Biochemist: The target is the bacterial DNA-binding protein HU, and the binder is an 88-residue minibinder. Every structure and every outcome we discuss is a computed prediction, and none has been measured.

Target sequence: MKKLDFIKALANQLSMGQDVTGKFLDGAISLISSELKKGEEINITWFGVFKVSNRAARNGINPKTKEAIKIPASKSPAFKAWKTFKEAIK

Starting binder sequence: SSRLARKFKKVVDKIVEESKVEYKKRLKRLKKKLKYYKKKKTKKAKKIVKKLKKEIKFSKRTLKNLDKVKKNSDALFPIILGFIAQNA

Biochemist: The first step makes two edits to the binder: isoleucine 15 to threonine on the first helix, and alanine 85 to arginine near the end of the second. What happens?

Structural biologist: Predicted binding is far weaker, so the starting design remains the incumbent. Thr15 still rests on the target's Lys23 and Phe24, as Ile15 did. Ala85 sits against the target's Phe47, Phe50 and Phe79; Arg85 keeps Phe47 and Phe79, swaps Phe50 for the target's Phe85, and several contacts elsewhere on the second helix disappear. A likely reason is that a charged side chain is poorly suited to this aromatic patch, though the paired edit prevents a firm assignment.

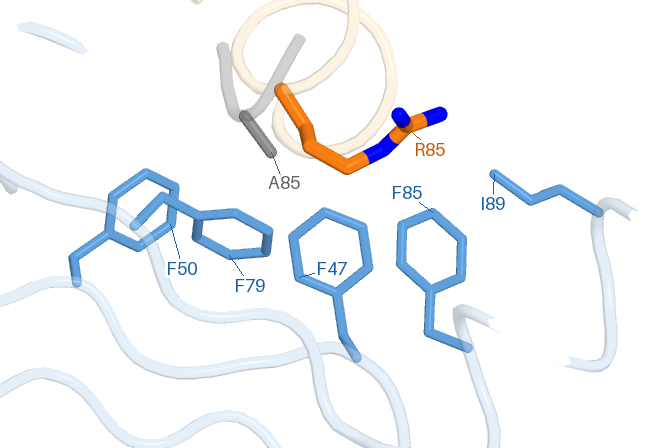
Alanine 85 to arginine in the binder, with the old side chain in gray, the new one in orange and the target's Phe47, Phe50, Phe79, Phe85 and Ile89 in blue. Only one of the repeated predictions is pictured each time, with dashes for its possible hydrogen bonds; the description keeps to bonds found in a majority of the models.

Biochemist: The next step repeats both edits, isoleucine 15 to threonine and alanine 85 to arginine, and adds glycine 82 to alanine on the second helix. Does the extra methyl group matter?

Structural biologist: This version is also much less likely to bind than the incumbent, by the model, and is not kept. Gly82 only grazes the target's Phe47, and Ala82 has no lasting contact. Arg85 now does no more than brush the target's Phe85, while Thr15 again holds Lys23 and Phe24. The shared loss fits the idea that arginine's charge is unwelcome among the phenylalanines, but the effect of Ala82 can't be separated out.

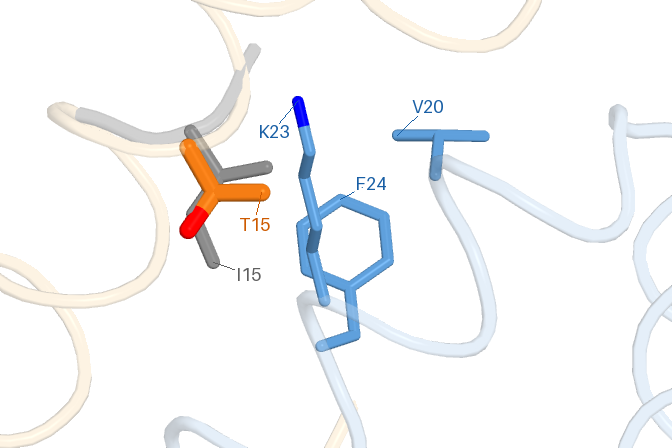
Isoleucine 15 to threonine in the binder, beside the target's Val20, Lys23 and Phe24.

Biochemist: What if position 85 carries the opposite charge? This step changes alanine 85 to glutamate, together with glutamate 22 to arginine on the first helix.

Structural biologist: The modelled interaction gets much weaker, and the incumbent stays. Glu85 keeps only Phe79 of the three phenylalanines that Ala85 touches. Glu22 makes a salt bridge with the target's Lys23; Arg22 instead pairs with the target's Asp19 and lies close to Lys23, which has the same charge. Losing attraction to Lys23 and placing a charge in the aromatic patch could both contribute.

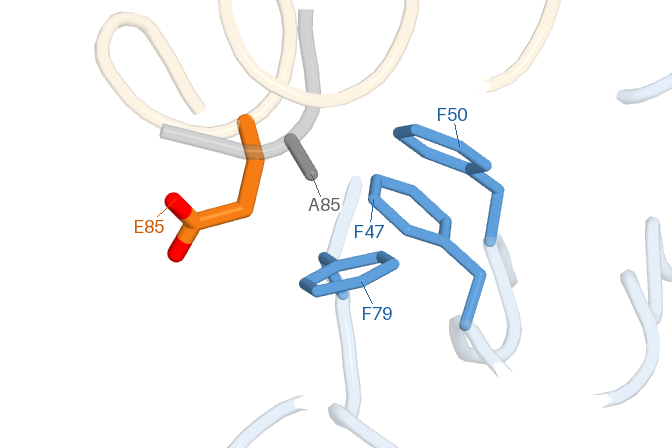
Alanine 85 to glutamate in the binder, with the target's Phe47, Phe50 and Phe79.

Biochemist: Now lysine 7 to leucine on the first helix, with isoleucine 80 to leucine on the second. Lys7 has a salt bridge to lose, so how does the pair fare?

Structural biologist: Predicted binding is essentially unchanged, and the edits are not carried forward. Lys7 lies on the target's Leu31 and pairs with Glu35, but it is also near the like-charged Lys38. Leu7 keeps only Leu31, so the lost attraction may be offset by relief from that repulsion. Leu80 still covers the target's Phe6, Phe24 and Leu25, trading Leu10 for Ala28.

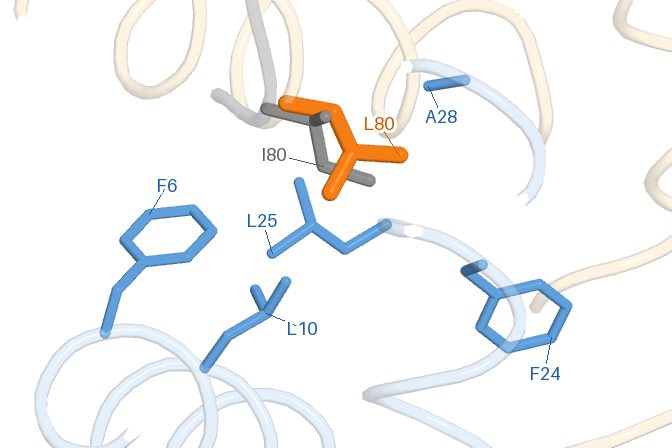
Isoleucine 80 to leucine in the binder, with the target's Phe6, Leu10, Phe24, Leu25 and Ala28.

Biochemist: This step also works on the second helix: leucine 66 to phenylalanine and proline 78 to glutamine. What does the larger ring do?

Structural biologist: The modelled interaction gets stronger, and this design becomes the incumbent with both edits. Leu66 touches the target's Met16; Phe66 keeps that contact and reaches Val20 as well. Residue 78 has no steady contact before or after. Elsewhere, the binder's Phe77 gains Ala28 and its Ala88 gains Phe79, while Asn65 loses a hydrogen bond to the backbone of Leu14. The broader nonpolar surface of Phe66 plausibly helps, but a contribution from Gln78 can't be excluded.

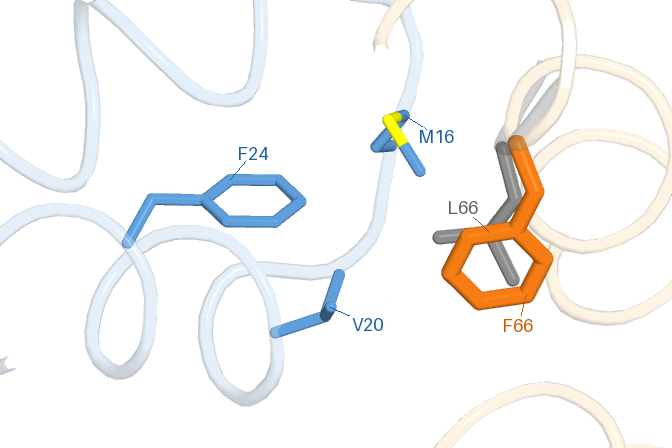
Leucine 66 to phenylalanine in the binder, near the target's Met16, Val20 and Phe24.

Biochemist: Starting from that incumbent, three edits fall on the first helix: phenylalanine 8 to histidine, valine 12 to tyrosine and arginine 26 to glutamine. Do the added polar groups find partners?

Structural biologist: One does, yet the design is less likely to bind, by the model, and the incumbent stands. Tyr12 keeps Phe24 and adds a hydrogen bond to that residue's backbone. Phe8 covers the target's Ala28 and Leu31, whereas His8 has only a marginal touch on Leu31. Arg26 has a salt bridge with Asp19, and Gln26 has no steady contact. The lost charge pairing and nonpolar cover probably outweigh the new hydrogen bond.

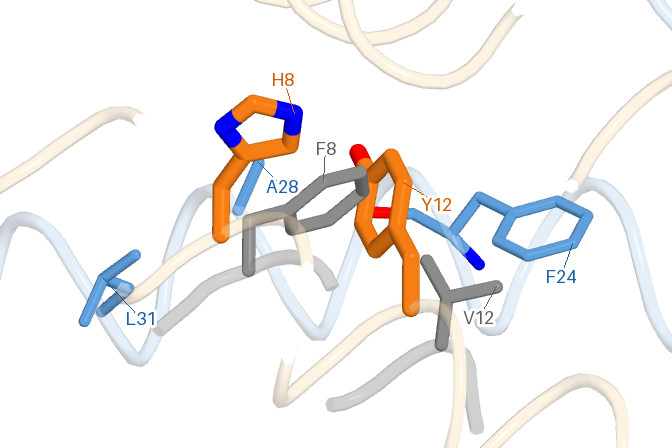
Phenylalanine 8 to histidine and valine 12 to tyrosine in the binder, with the target's Phe24, Ala28 and Leu31.

Biochemist: Isoleucine 15 to threonine returns, this time with phenylalanine 58 to leucine at the start of the second helix. Is threonine itself the problem?

Structural biologist: Apparently not a large one: predicted binding holds level with the incumbent, which is retained. Thr15 again keeps Lys23 and Phe24. Phe58 has no steady contact, while Leu58 settles against the target's Gly17, and the binder's Phe8 loses Leu31. Threonine is smaller than isoleucine but can evidently still cover this spot, unless Leu58 is masking a modest cost.

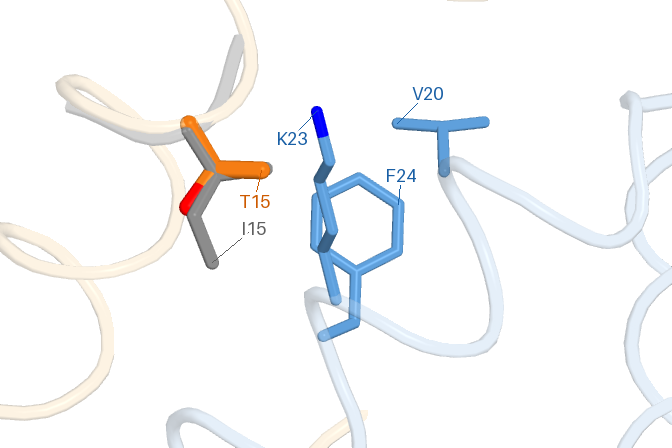
Isoleucine 15 to threonine in the binder, beside the target's Val20, Lys23 and Phe24.

Biochemist: Here position 15 receives a charge: isoleucine 15 to glutamate. With it come serine 19 to alanine and phenylalanine 83 to leucine. What does the model say?

Structural biologist: It says predicted binding is weaker, so nothing is carried forward. Glu15 remains against Lys23 and Phe24, and Ala19 sits more firmly on Val20 than Ser19 does. The conspicuous change is at 83, where Phe83 covers the target's Met1, Lys2, Lys3, Phe6 and Leu25. Leu83 merely skims Phe6 and Leu10. Losing the large aromatic side chain is a reasonable suspect, though three edits arrive together.

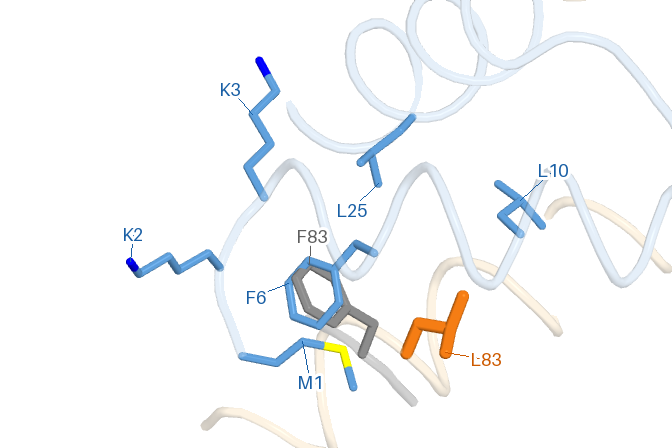
Phenylalanine 83 to leucine in the binder, with the target's Met1, Lys2, Lys3, Phe6, Leu10 and Leu25.

Biochemist: Three exchanges now leave every edited position nonpolar: leucine 4 to isoleucine, lysine 7 to methionine and isoleucine 80 to valine. How much does the exact shape count?

Structural biologist: Very little here; the model separates this design from the incumbent by no meaningful margin, and the incumbent remains. Ile4 keeps the target's Leu31 and Ile42 but drops Glu35. Met7 lies on Leu31 and Glu35 without Lys7's salt bridge, and also without its closeness to Lys38. Val80 holds Phe6, Leu25 and Ala28 but gives up Leu10 and Phe24. The preserved nonpolar character probably explains much of the tolerance.

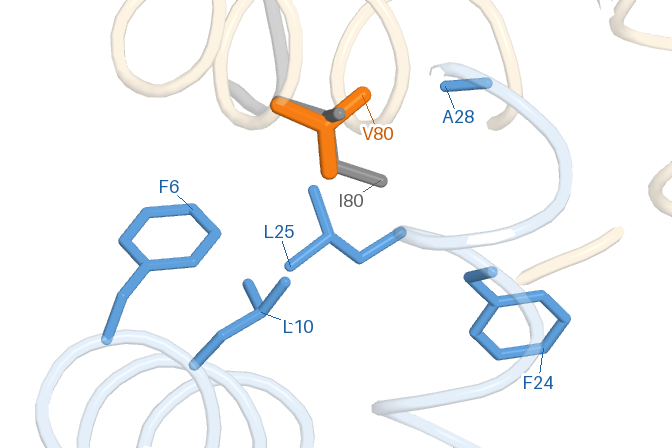
Isoleucine 80 to valine in the binder, with the target's Phe6, Leu10, Phe24, Leu25 and Ala28.

Biochemist: Next is a single added hydroxyl, phenylalanine 66 to tyrosine, paired with serine 1 to isoleucine at the binder's first residue. Can such modest edits shift the result?

Structural biologist: They do, and by a lot: the modelled interaction gets far weaker, leaving the incumbent in place. Locally, that is surprising. Tyr66 still touches Met16 and Val20, and Ile1 gains the target's Ile44. Farther away, the binder's Val11 loses Gly27 and its Tyr23 loses all contact with Asp19. The hydroxyl may be costly beside nonpolar neighbors, but the contacts do not fully account for so large a drop.

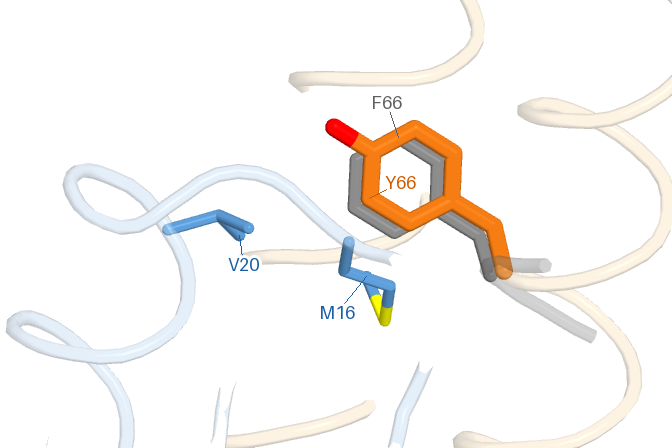
Phenylalanine 66 to tyrosine in the binder, with the target's Met16 and Val20.

Biochemist: The second helix takes three edits in this step: valine 69 to isoleucine, isoleucine 80 to methionine and phenylalanine 83 to tryptophan. Is there room for the bulk?

Structural biologist: There seems to be, since predicted binding is on a par with the incumbent, which stays. Ile69 retains Leu14, Met16 and Phe24. Met80 gives up Phe6 but keeps Leu10, Phe24, Leu25 and Ala28. Trp83 still covers Lys2, Lys3, Phe6 and Leu25, and exchanges its side-chain contact with Met1 for a hydrogen bond to that residue's backbone. All three replacements remain largely nonpolar, which fits the steady result.

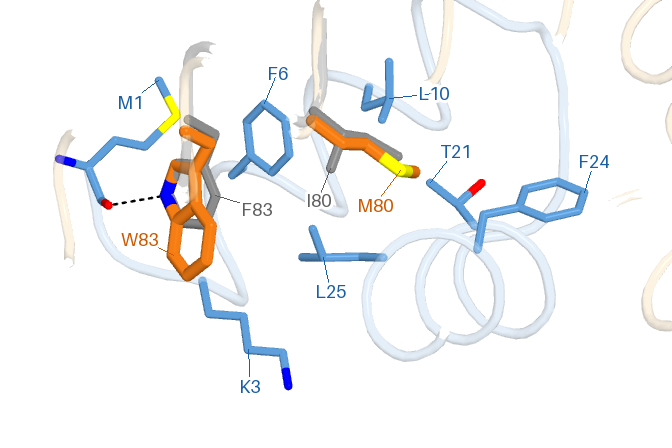
Phenylalanine 83 to tryptophan and isoleucine 80 to methionine in the binder, with the target's Met1, Lys3, Phe6, Leu10, Thr21, Phe24 and Leu25.

Biochemist: Now the same region changes in character: phenylalanine 77 to methionine, isoleucine 80 to alanine and phenylalanine 83 to arginine. Where do the new side chains go?

Structural biologist: The model can't place them reliably, and predicted binding is far weaker; the incumbent stands. In it, Phe77 meets Ala28, Ile80 spans Phe6, Leu10, Phe24, Leu25 and Ala28, and Phe83 covers the target's first residues, Phe6 and Leu25. Without a dependable arrangement, no new contacts can be read. Together the edits remove much nonpolar surface and add a positive charge near Lys2 and Lys3, a plausible cause.

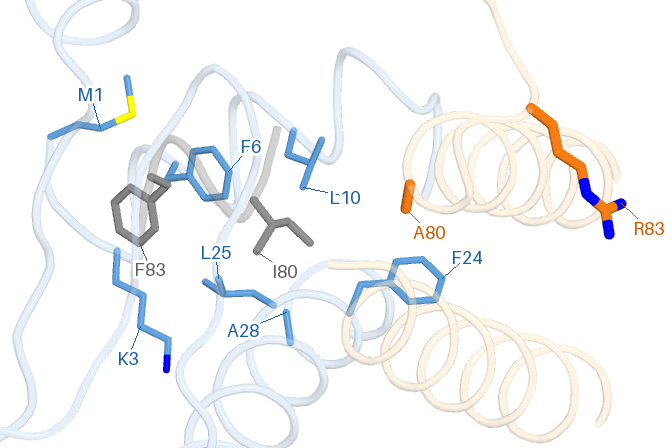
Phenylalanine 83 to arginine and isoleucine 80 to alanine, with the variant laid onto the earlier design's pose, near the target's Met1, Lys3, Phe6, Leu10, Phe24, Leu25 and Ala28.

Biochemist: Position 85 comes up again, with alanine 85 to asparagine. The same step has phenylalanine 58 to leucine and arginine 61 to leucine. Does a polar but uncharged residue behave like the charged ones?

Structural biologist: In this setting it does not: predicted binding is stronger, and the design becomes the incumbent with all three edits. Asn85 keeps the Phe47 and Phe79 contacts of Ala85. Leu61 stays on the target's Ser15, and Leu58 gains Gly17, while the binder's Ile84 loses Ile32. Asparagine's lack of charge may be why it is tolerated, but the contacts don't show which edit brings the gain.

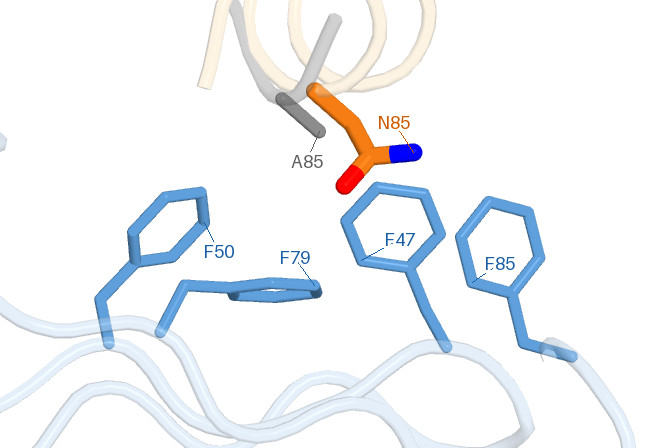
Alanine 85 to asparagine in the binder, with the target's Phe47, Phe50, Phe79 and Phe85.

Biochemist: On this new incumbent, phenylalanine 83 to tryptophan reappears with aspartate 74 to glycine. What is the effect?

Structural biologist: There is no clear change in predicted binding, and the incumbent is kept. Neither Asp74 nor Gly74 has a steady target contact. Trp83 holds Lys3, Phe6 and Leu25 and hydrogen-bonds to the backbone of Met1, but loses Lys2, while the binder's Val69 loses Leu14. One large aromatic replacing another probably leaves the balance much as it is.

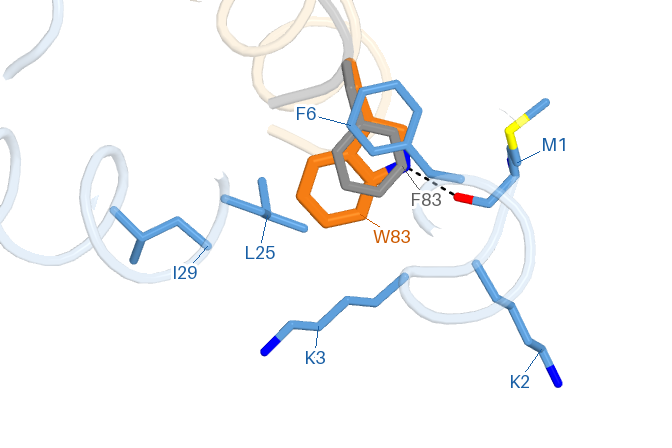
Phenylalanine 83 to tryptophan in the binder, with the target's Met1, Lys2, Lys3, Phe6, Leu25 and Ile29.

Biochemist: This step spans both helices: serine 19 to tyrosine, threonine 62 to aspartate and valine 69 to alanine. Tyr19 could reach more of the target, so does it help?

Structural biologist: It reaches more, but the design is far less likely to bind, by the model, and the incumbent stays. Tyr19 contacts Asp19, Val20 and Lys23 and hydrogen-bonds to Asp19. Meanwhile, the binder's Tyr23 and Arg26 lose their own contacts with Asp19. Asp62 gives up Met16 and a hydrogen bond to the backbone of Gly17, and Ala69 drops Leu14. The new tyrosine seems to replace established polar contacts rather than add to them, alongside losses on the other helix.

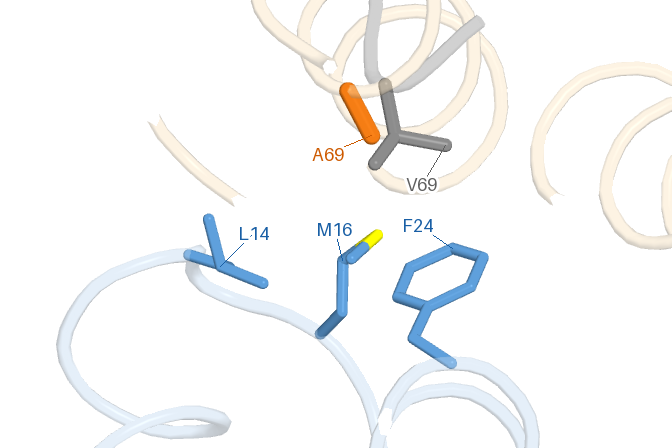
Valine 69 to alanine in the binder, with the target's Leu14, Met16 and Phe24.

Biochemist: Phenylalanine 83 to tryptophan and aspartate 74 to glycine come together once more, now joined by glutamate 55 to aspartate. Does the third edit alter the picture?

Structural biologist: Not noticeably; the modelled interaction is about as strong as the incumbent's, which remains. Residue 55 has no steady target contact in either form, and neither does residue 74. Trp83 again trades contacts with Met1 and Lys2 for a hydrogen bond to Met1's backbone, keeping Lys3, Phe6 and Leu25. Glutamate to aspartate preserves the charge, consistent with a quiet result.

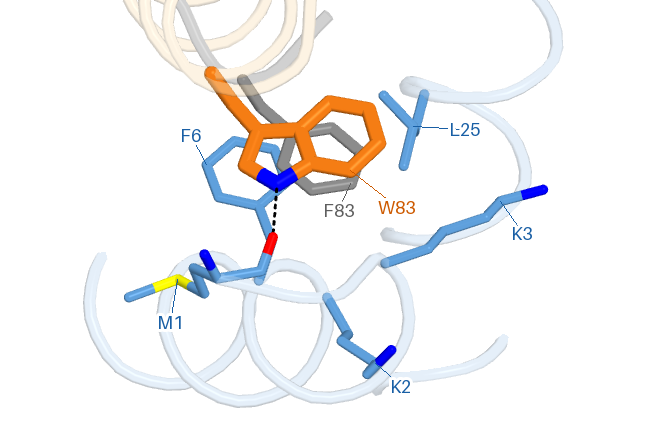
Phenylalanine 83 to tryptophan in the binder, with the target's Met1, Lys2, Lys3, Phe6 and Leu25.

Biochemist: And phenylalanine 83 to tryptophan with lysine 51 to isoleucine, which removes a charge from the second helix?

Structural biologist: Predicted binding stays level, so the incumbent is unchanged. Residue 51 has no steady contact as lysine or isoleucine. Trp83 makes the same exchange at Met1 and Lys2. Elsewhere, the binder's Leu81 gains Phe47, while Val69 loses Leu14 and Ile84 loses Ile29. These small gains and losses may simply cancel.

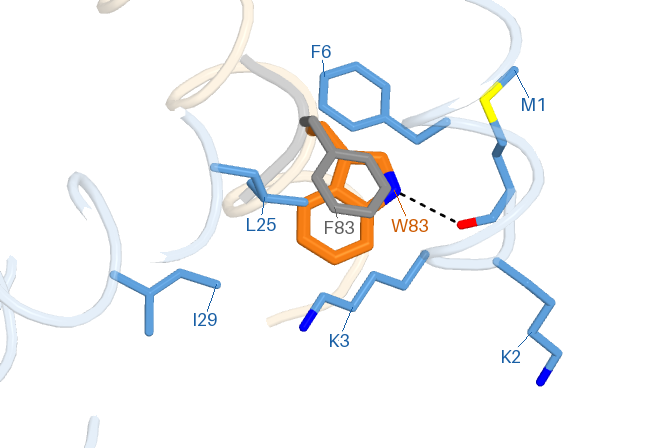
Phenylalanine 83 to tryptophan in the binder, with the target's Met1, Lys2, Lys3, Phe6, Leu25 and Ile29.

Biochemist: Which design is the overall best, then?

Structural biologist: It is the incumbent carrying Leu58, Leu61, Phe66, Gln78 and Asn85, with predicted binding stronger than the starting design's.

Final binder sequence: SSRLARKFKKVVDKIVEESKVEYKKRLKRLKKKLKYYKKKKTKKAKKIVKKLKKEIKLSKLTLKNFDKVKKNSDALFQIILGFINQNA

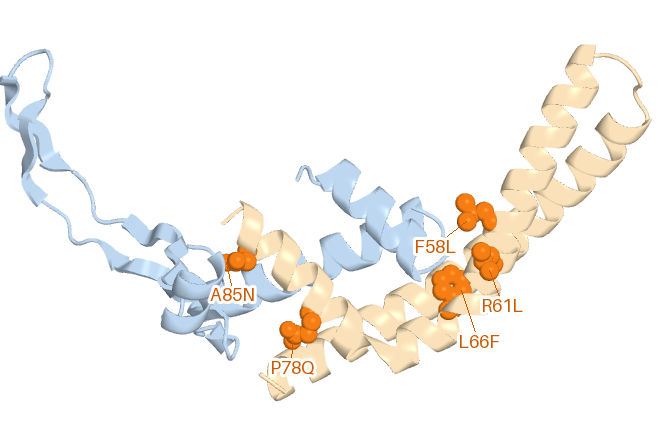
The whole final complex, with the target in pale blue, the binder in pale orange and the side chains that differ from the start as orange spheres.

Biochemist: What does this target want from a binder?

Structural biologist: The predictions favor two helices with broad nonpolar faces. On the first, Leu4, Phe8, Val11, Val12, Ile15 and Val16 follow the target from Leu31 and Ile42 to Phe24. Threonine seems acceptable at 15. At the edges, charge should complement the target: Arg3 with Glu35 and Glu40, Glu22 with Lys23, and Arg26 with Asp19. Lys7's salt bridge looks dispensable when a nonpolar residue replaces it. Position 19 is best left small, with doubt, because its tyrosine came with other edits.

On the second helix, the predictions favor phenylalanine at 66, a nonpolar residue at 69, and a sizeable nonpolar one at 80, where leucine, valine and methionine all hold level. Position 83 wants a large aromatic: tryptophan matches phenylalanine, while the designs with leucine or arginine fare worse. Near the target's Phe47 and Phe79, position 85 accepts alanine or asparagine, but every design with arginine or glutamate there falls far behind. What to avoid, then, is charge in that aromatic patch, lost nonpolar cover around Phe6 and Phe24, and new contacts that displace the ones already held by Asp19. Most of these edits came in groups, so the lessons for single positions remain provisional.